Client: How does a binder grip a site that mixes greasy and aromatic side chains with arginines and exposed backbone? My target is a YopX domain-containing protein from an unclassified Caudoviricetes phage.

Target: MTEYTARLEDWGVIDGKNQIFGNVFEDSKGRFDDGQYVKTSPSEQNLHLLEEGDVVHTKNSVYLLGKRQPEYDARLESWYVLPMNSGICGKIQDDKKRRFQDGDVVYTTRVVEGNVEAYKVIRTRNSTYLLGKPYDPSNS

Starting nanobody: QVQLQESGGGLVQAGGSLRLSCAASGNISNINIMGWYRQAPGKEREFVAGIYNGGTNYADSVKGRFTISRDNAKNTVYLQMNSLKPEDTAVYYCAAHDFRRPKTYWGQGTQVTVSS

Folding the sequences together gives this model.
Amino acid sequence: MTEYTARLEDWGVIDGKNQIFGNVFEDSKGRFDDGQYVKTSPSEQNLHLLEEGDVVHTKNSVYLLGKRQPEYDARLESWYVLPMNSGICGKIQDDKKRRFQDGDVVYTTRVVEGNVEAYKVIRTRNSTYLLGKPYDPSNS
Amino acid sequence: QVQLQESGGGLVQAGGSLRLSCAASGNISNINIMGWYRQAPGKEREFVAGIYNGGTNYADSVKGRFTISRDNAKNTVYLQMNSLKPEDTAVYYCAAHDFRRPKTYWGQGTQVTVSS
Repeated sequence: MTEYTARLEDWGVIDGKNQIFGNVFEDSKGRFDDGQYVKTSPSEQNLHLLEEGDVVHTKNSVYLLGKRQPEYDARLESWYVLPMNSGICGKIQDDKKRRFQDGDVVYTTRVVEGNVEAYKVIRTRNSTYLLGKPYDPSNS
Repeated sequence: QVQLQESGGGLVQAGGSLRLSCAASGNISNINIMGWYRQAPGKEREFVAGIYNGGTNYADSVKGRFTISRDNAKNTVYLQMNSLKPEDTAVYYCAAHDFRRPKTYWGQGTQVTVSS
């Protein structure tokens, strides 16, 4: 019988910290709302061997793993949607296509696939992006 | 405030060319993304082309025919429209985006009419 505290969707491993991230669902401890992005406490397991359906034990919790985070070409931070769904403006990070420097303000083509929400991977006509934190007016 | 003034619209036969201009003035220090949108009668406004630090972006329907460019000294963006088609008929709007927040400034628009 598999016992777990919560389920993680769109998960991945945080290199160097032996931790997992993902969107949490069905948290039996009541710590997180469904869909909330979390970074777990560390695990003693070999995290690079984990797959969908596995159970991961962290210091504080036990997680059932759903689907892994899709691959992406770059990450966008402080992002927002431009008028008429014409694209996303954001600060690019970790551009695997080597088009831009980290921190450059960039403008994508329109989103053709994926939910435009924090910590989701979306596809535009030319690239895929991991969306980080959206624009926060309190930081202006 | 940012003010945008479009010019260069008009009537042109199919296959012809037009060059639109959009001059930006006012408090433009935070404007680093500019572009063109268009609205045909009875249709929603749609993206045409954009220019920002590091690149340009085009709607599929205009790629290869339209070219966006920028003169930073004049704070002016241009849209060179070649091989025009009747379906390009629309009011063309200049837009400028504030990079710090989701704020877009719009021009009043310039009519482009492409006759067959």

Consultant: It has to cover nonpolar surface while giving polar groups partners to replace the water they lose. All structures and mutation effects here are inferred by computation rather than measured. Numbering runs sequentially along each chain, with no antibody scheme.

Client: Is binding diminished in the Phe99Tyr variant?

Consultant: No, it is predicted to be enhanced, and this becomes the working design. In CDR3, phenylalanine touches only target Val105. Tyrosine also lies against target Tyr80, Cys89, Gly90 and Lys91, hydrogen-bonds to the Ser78 backbone, and bonds to Tyr80 through its own backbone. Its longer, polar-tipped side chain may fit this patch better.

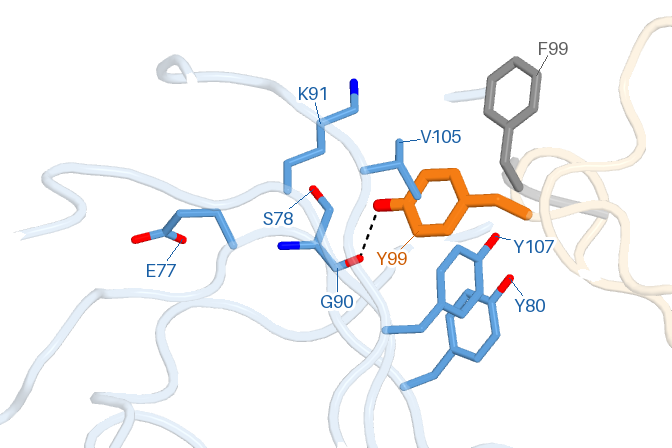
Phe99Tyr, with the old side chain gray, the new one orange, and target residues including Ser78, Tyr80 and Val105 blue. In every panel, a dashed line is a polar contact in that particular model; the description keeps to bonds found in a majority of the models.

Client: Is Asn57Asp a favourable change?

Consultant: Yes, favourable in the prediction, and it is carried forward. This CDR2 asparagine bonds to the target's Thr108 backbone. With aspartate the pose shifts, giving a bond to the target's Arg110 backbone and salt bridges to Arg110 and Arg125. A negative charge plausibly suits this basic patch.

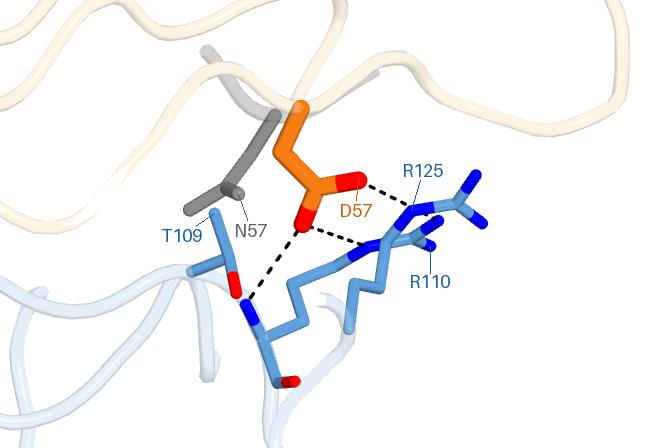
Asn57Asp near target Thr109, Arg110 and Arg125, with the old binder laid onto the new pose.

Client: Predict the consequence of Tyr52Phe for target engagement.

Consultant: Probably much weaker engagement, so the working design stands. Either CDR2 ring rests on target Tyr107, Thr108 and Thr109, but removing the hydroxyl costs a hydrogen bond to the target's Ser86 backbone. Binder Asn53 and Gly54 also lose bonds to the Tyr107 backbone, suggesting that the hydroxyl steadies the loop in this design.

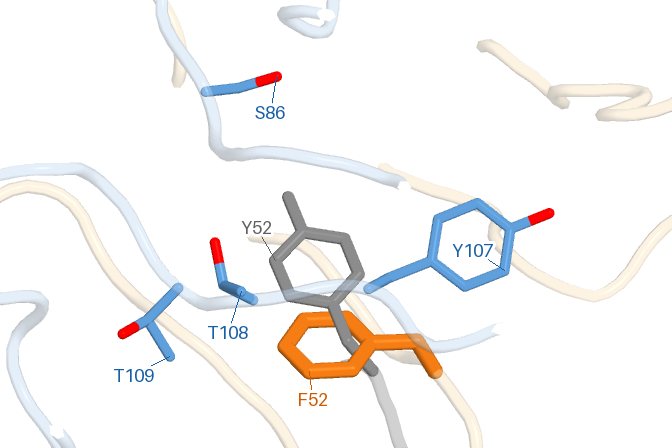
Tyr52Phe beside target Ser86, Tyr107, Thr108 and Thr109.

Client: Say we introduce Pro102Ala. Gain, loss, or no real change?

Consultant: No real change in predicted binding, and it is not adopted. Both CDR3 residues contact target Tyr80 and Tyr135, so proline's ring seems dispensable.

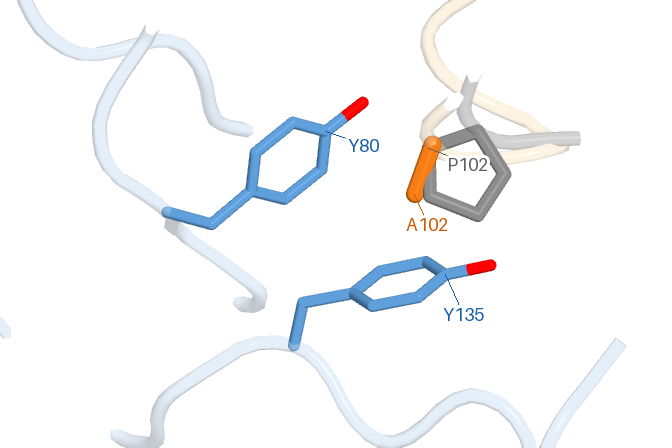
Pro102Ala with target Tyr80 and Tyr135.

Client: Does Asn32Val help or hurt?

Consultant: Neither, as modelled, so asparagine stays. Either CDR1 side chain meets target Tyr107, and binder Tyr99 sheds some contacts at no evident cost.

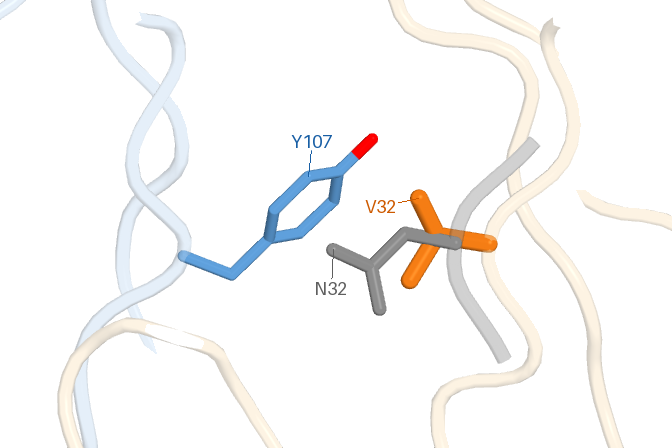
Asn32Val next to target Tyr107.

Client: Give me a call on Ile33Trp+Tyr52Phe+His97Asn+Pro102Ala: keep, cut, or indifferent?

Consultant: Keep; predicted binding improves, making this the working design. In CDR1, isoleucine has no stable contact, whereas tryptophan reaches target Leu82 and Tyr107. In CDR3, Asn97 preserves histidine's hydrogen bond to target Tyr80 and bonds to Tyr107 through its side chain instead of its backbone. Ala102 keeps proline's partners. Phe52 again gives up the bond to target Ser86, so a mutation harmful alone is accommodated in company. The extra aromatic surface may compensate, but the credit belongs to the set.

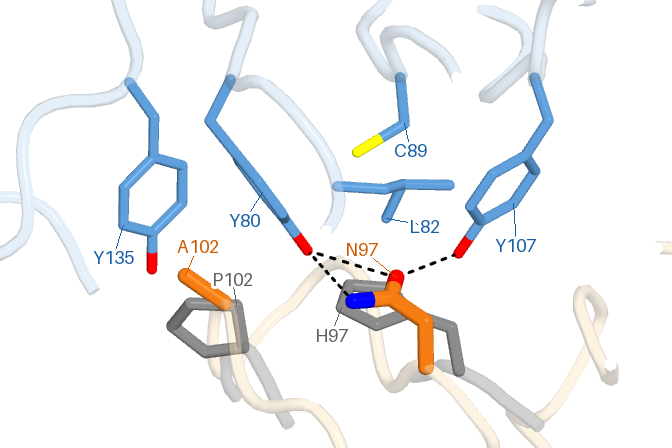
His97Asn+Pro102Ala among target Tyr80, Leu82, Tyr107 and Tyr135.

Client: Is binding diminished with Trp33Ile+Asp57Asn+Tyr99Phe+Ala102Pro?

Consultant: Yes, greatly diminished in the prediction, so these reversions are dropped. The pose shifts, position 33 leaves target Leu82, position 57 loses its salt bridge to target Arg110, and position 99 retains only target Val105. The damage cannot be pinned on any one mutation.

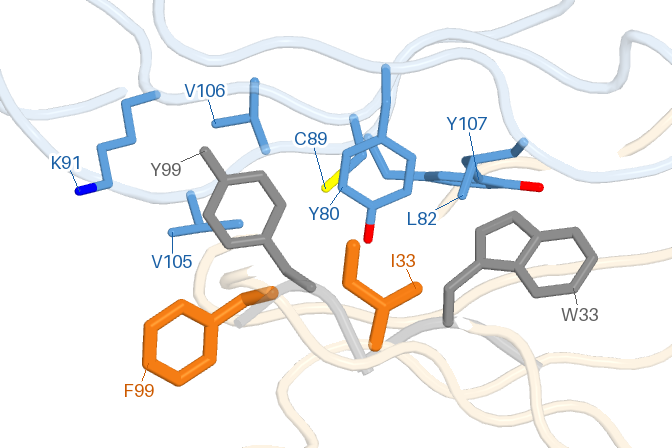
Tyr99Phe+Trp33Ile near target Tyr80, Leu82, Val105 and Tyr107.

Client: Is Ala102Pro alone favourable?

Consultant: It is predicted to be neutral, and alanine stays. Contacts with target Tyr80 and Tyr135 persist, which suggests that the preceding loss comes mainly from the other reversions.

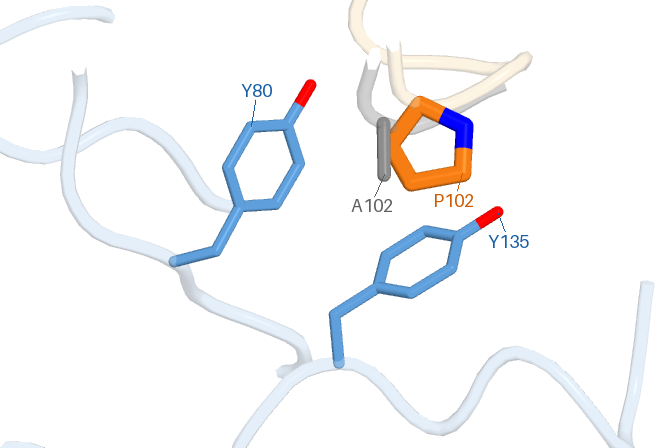
Ala102Pro beside target Tyr80 and Tyr135.

Client: What would Tyr99Trp do to engagement?

Consultant: Probably nothing appreciable, so tyrosine remains. Of tyrosine's partners, tryptophan keeps only target Val105, so the contacts do not explain the tie. The bond to target Ser78 is apparently not essential.

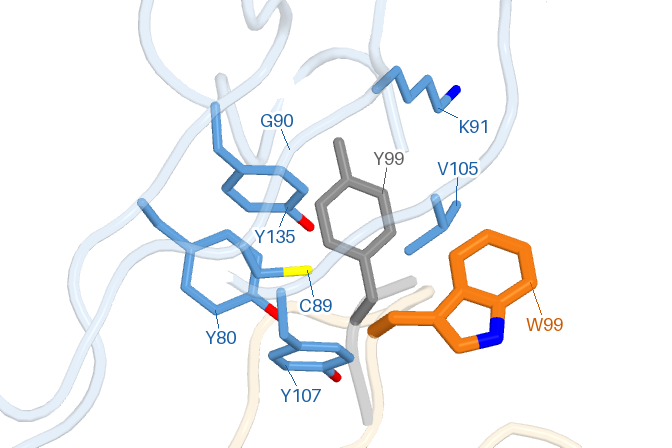
Tyr99Trp among target Tyr80, Cys89, Lys91 and Val105.

Client: Suppose we introduce Trp33Leu+Phe52Tyr+Tyr99Phe+Ala102Met. Gain, loss, or no real change?

Consultant: A large predicted loss, and the variant is discarded. It cannot be placed reliably on the target, so its contacts are unknown. Shrinking both Trp33 and Tyr99 may remove support around target Leu82 and Tyr80, but that is conjecture.

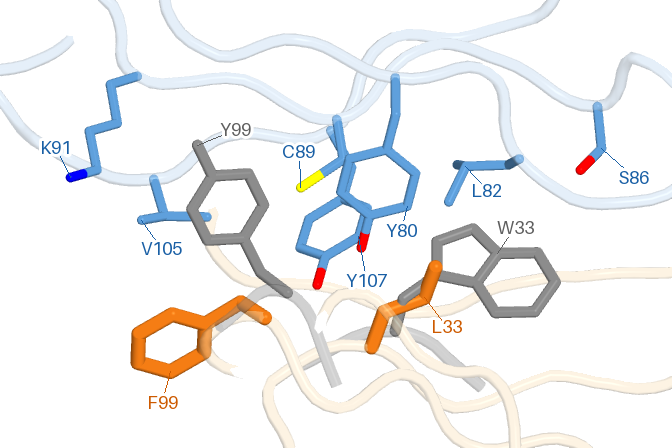
Tyr99Phe+Trp33Leu with target Tyr80, Leu82, Val105 and Tyr107.

Client: Does Asn32Thr+Asp57Tyr+Tyr99Met+Thr104Ile help or hurt?

Consultant: It hurts predicted binding badly and is set aside. Again, no trustworthy arrangement emerges. The variant removes the charge facing target Arg110 and the ring against target Tyr80, though the individual effects cannot be separated.

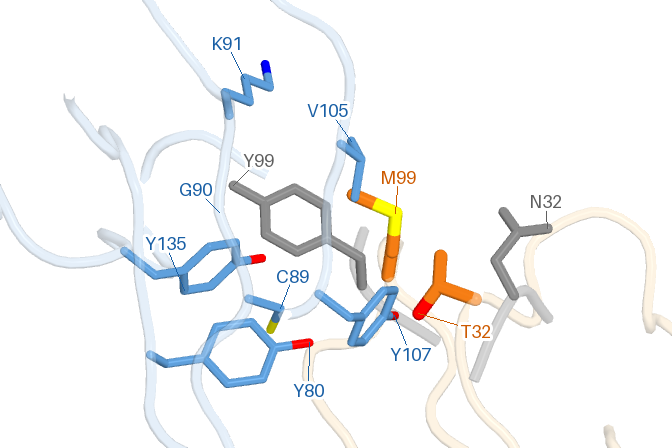
Tyr99Met+Asn32Thr laid onto the earlier design's pose, near target Tyr80, Val105 and Tyr107.

Client: Your call on Asn32Gly: keep, cut, or indifferent?

Consultant: Indifferent; computed binding is flat, so asparagine stays. Both residues merely graze target Tyr107, which suggests this side chain contributes little.

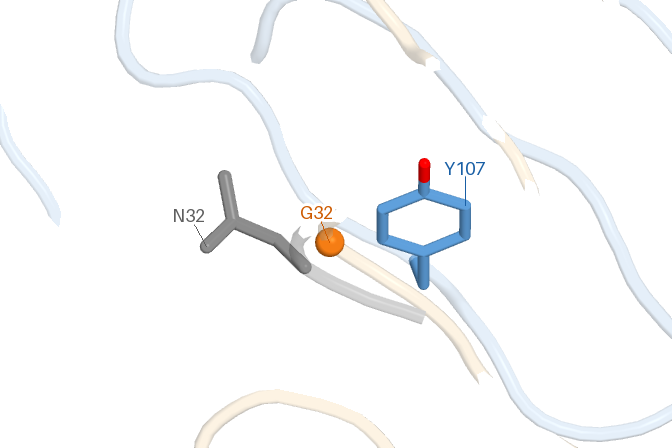
Asn32Gly beside target Tyr107.

Client: Is binding diminished in the Asp57Ser variant?

Consultant: No, it is predicted to be about the same, and aspartate is retained. Serine still touches target Thr109 but loses the salt bridge and hydrogen bond to Arg110. New contacts from binder Phe52 to target Phe100 and Val106 may offset that. Despite aspartate's earlier gain, charge here looks optional in this design.

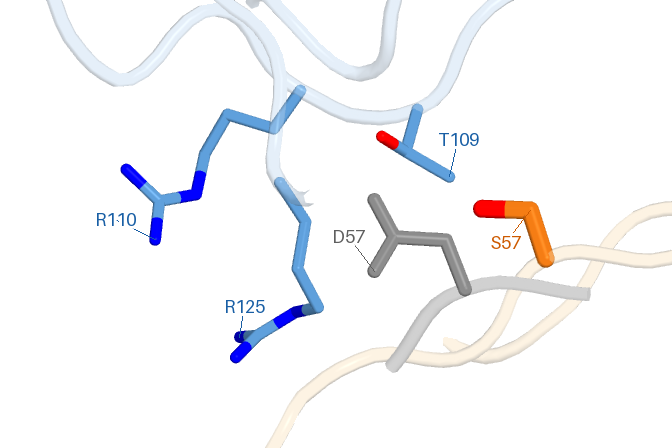
Asp57Ser with target Thr109, Arg110 and Arg125.

Client: Would you call Ala102Met favourable?

Consultant: Neither favourable nor harmful, by prediction, so it is left out. The longer side chain meets target Tyr80 and Tyr135 just as alanine does.

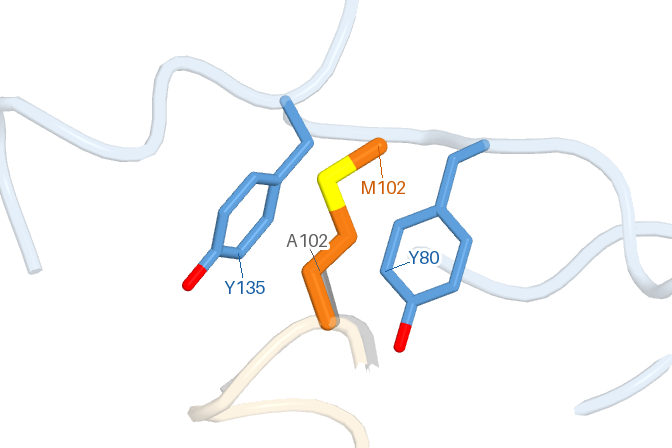
Ala102Met near target Tyr80 and Tyr135.

Client: Predict the consequence of Arg101Pro.

Consultant: Probably no change in engagement, and arginine stays. Either CDR3 residue only brushes target Tyr135, so there seems to be little to lose, although neighbouring binder Arg100 gives up its backbone bond to that tyrosine.

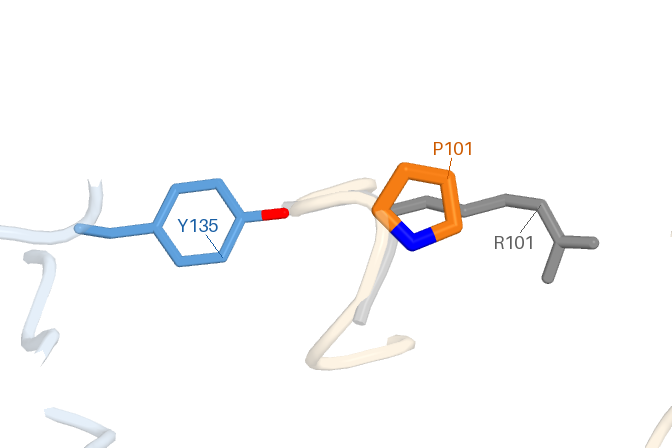
Arg101Pro next to target Tyr135.

Client: With Thr104Pro, is there a gain, a loss, or no real change?

Consultant: No real change is expected, so threonine remains. Both CDR3 residues sit against target Pro83, a contact that apparently needs no hydroxyl.

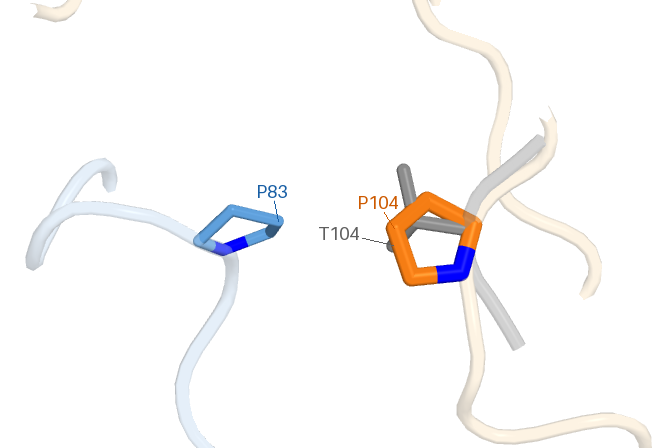
Thr104Pro beside target Pro83.

Client: Does Asn97Phe help or hurt?

Consultant: It hurts predicted binding and is rejected. Phenylalanine still touches target Tyr80 and Leu82, but trades Tyr107 for Cys89 and loses asparagine's hydrogen bonds to both tyrosines. Since histidine also bonds there, the position seems to prefer a polar side chain.

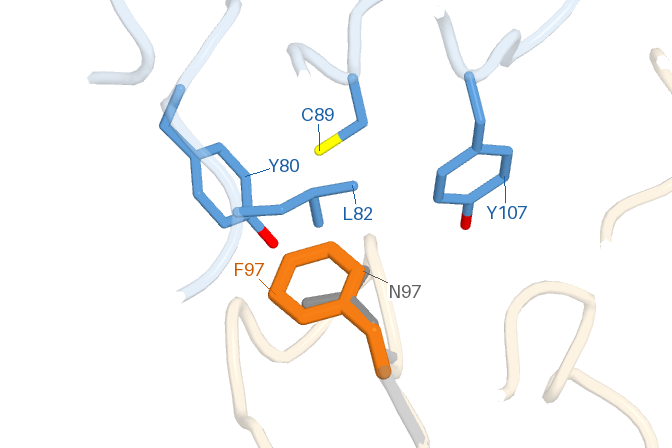
Asn97Phe among target Tyr80, Leu82, Cys89 and Tyr107.

Client: Which design is best overall?

Consultant: The one carrying Ile33Trp+Tyr52Phe+Asn57Asp+His97Asn+Phe99Tyr+Pro102Ala. It is predicted to bind far better than the start, with moderate confidence in the modelled interface.

Final nanobody: QVQLQESGGGLVQAGGSLRLSCAASGNISNINWMGWYRQAPGKEREFVAGIFNGGTDYADSVKGRFTISRDNAKNTVYLQMNSLKPEDTAVYYCAANDYRRAKTYWGQGTQVTVSS

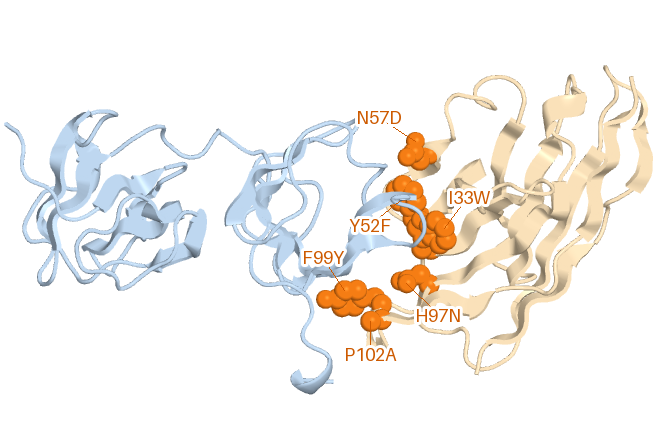
The whole final complex, with the target pale blue, the binder pale orange, and side chains that differ from the start as orange spheres.

Client: So what does this target want from a binder?

Consultant: The predictions favour aromatic packing combined with well-placed hydrogen bonds. At binder position 99, near target Val105, tyrosine beats phenylalanine, and tryptophan does about as well as tyrosine. At 97, they favour a polar residue such as asparagine, bonding to target Tyr80 and Tyr107. Tryptophan at 33 covers target Leu82 and Tyr107, though its evidence comes only from combinations. Position 57 suits aspartate facing target Arg110, with serine tolerated, while an aromatic ring at 52 lies along target Tyr107 to Thr109.

Binder framework residues Tyr37, Arg45, Phe47, Asp60 and Trp106 also make contact, but their importance is untested. Positions 32, 101, 102 and 104 tolerate the single mutations tried. The predictions argue against phenylalanine at 97, against removing the Tyr52 hydroxyl without the accompanying mutations, and against replacing several of Trp33, Asp57 and Tyr99 at once.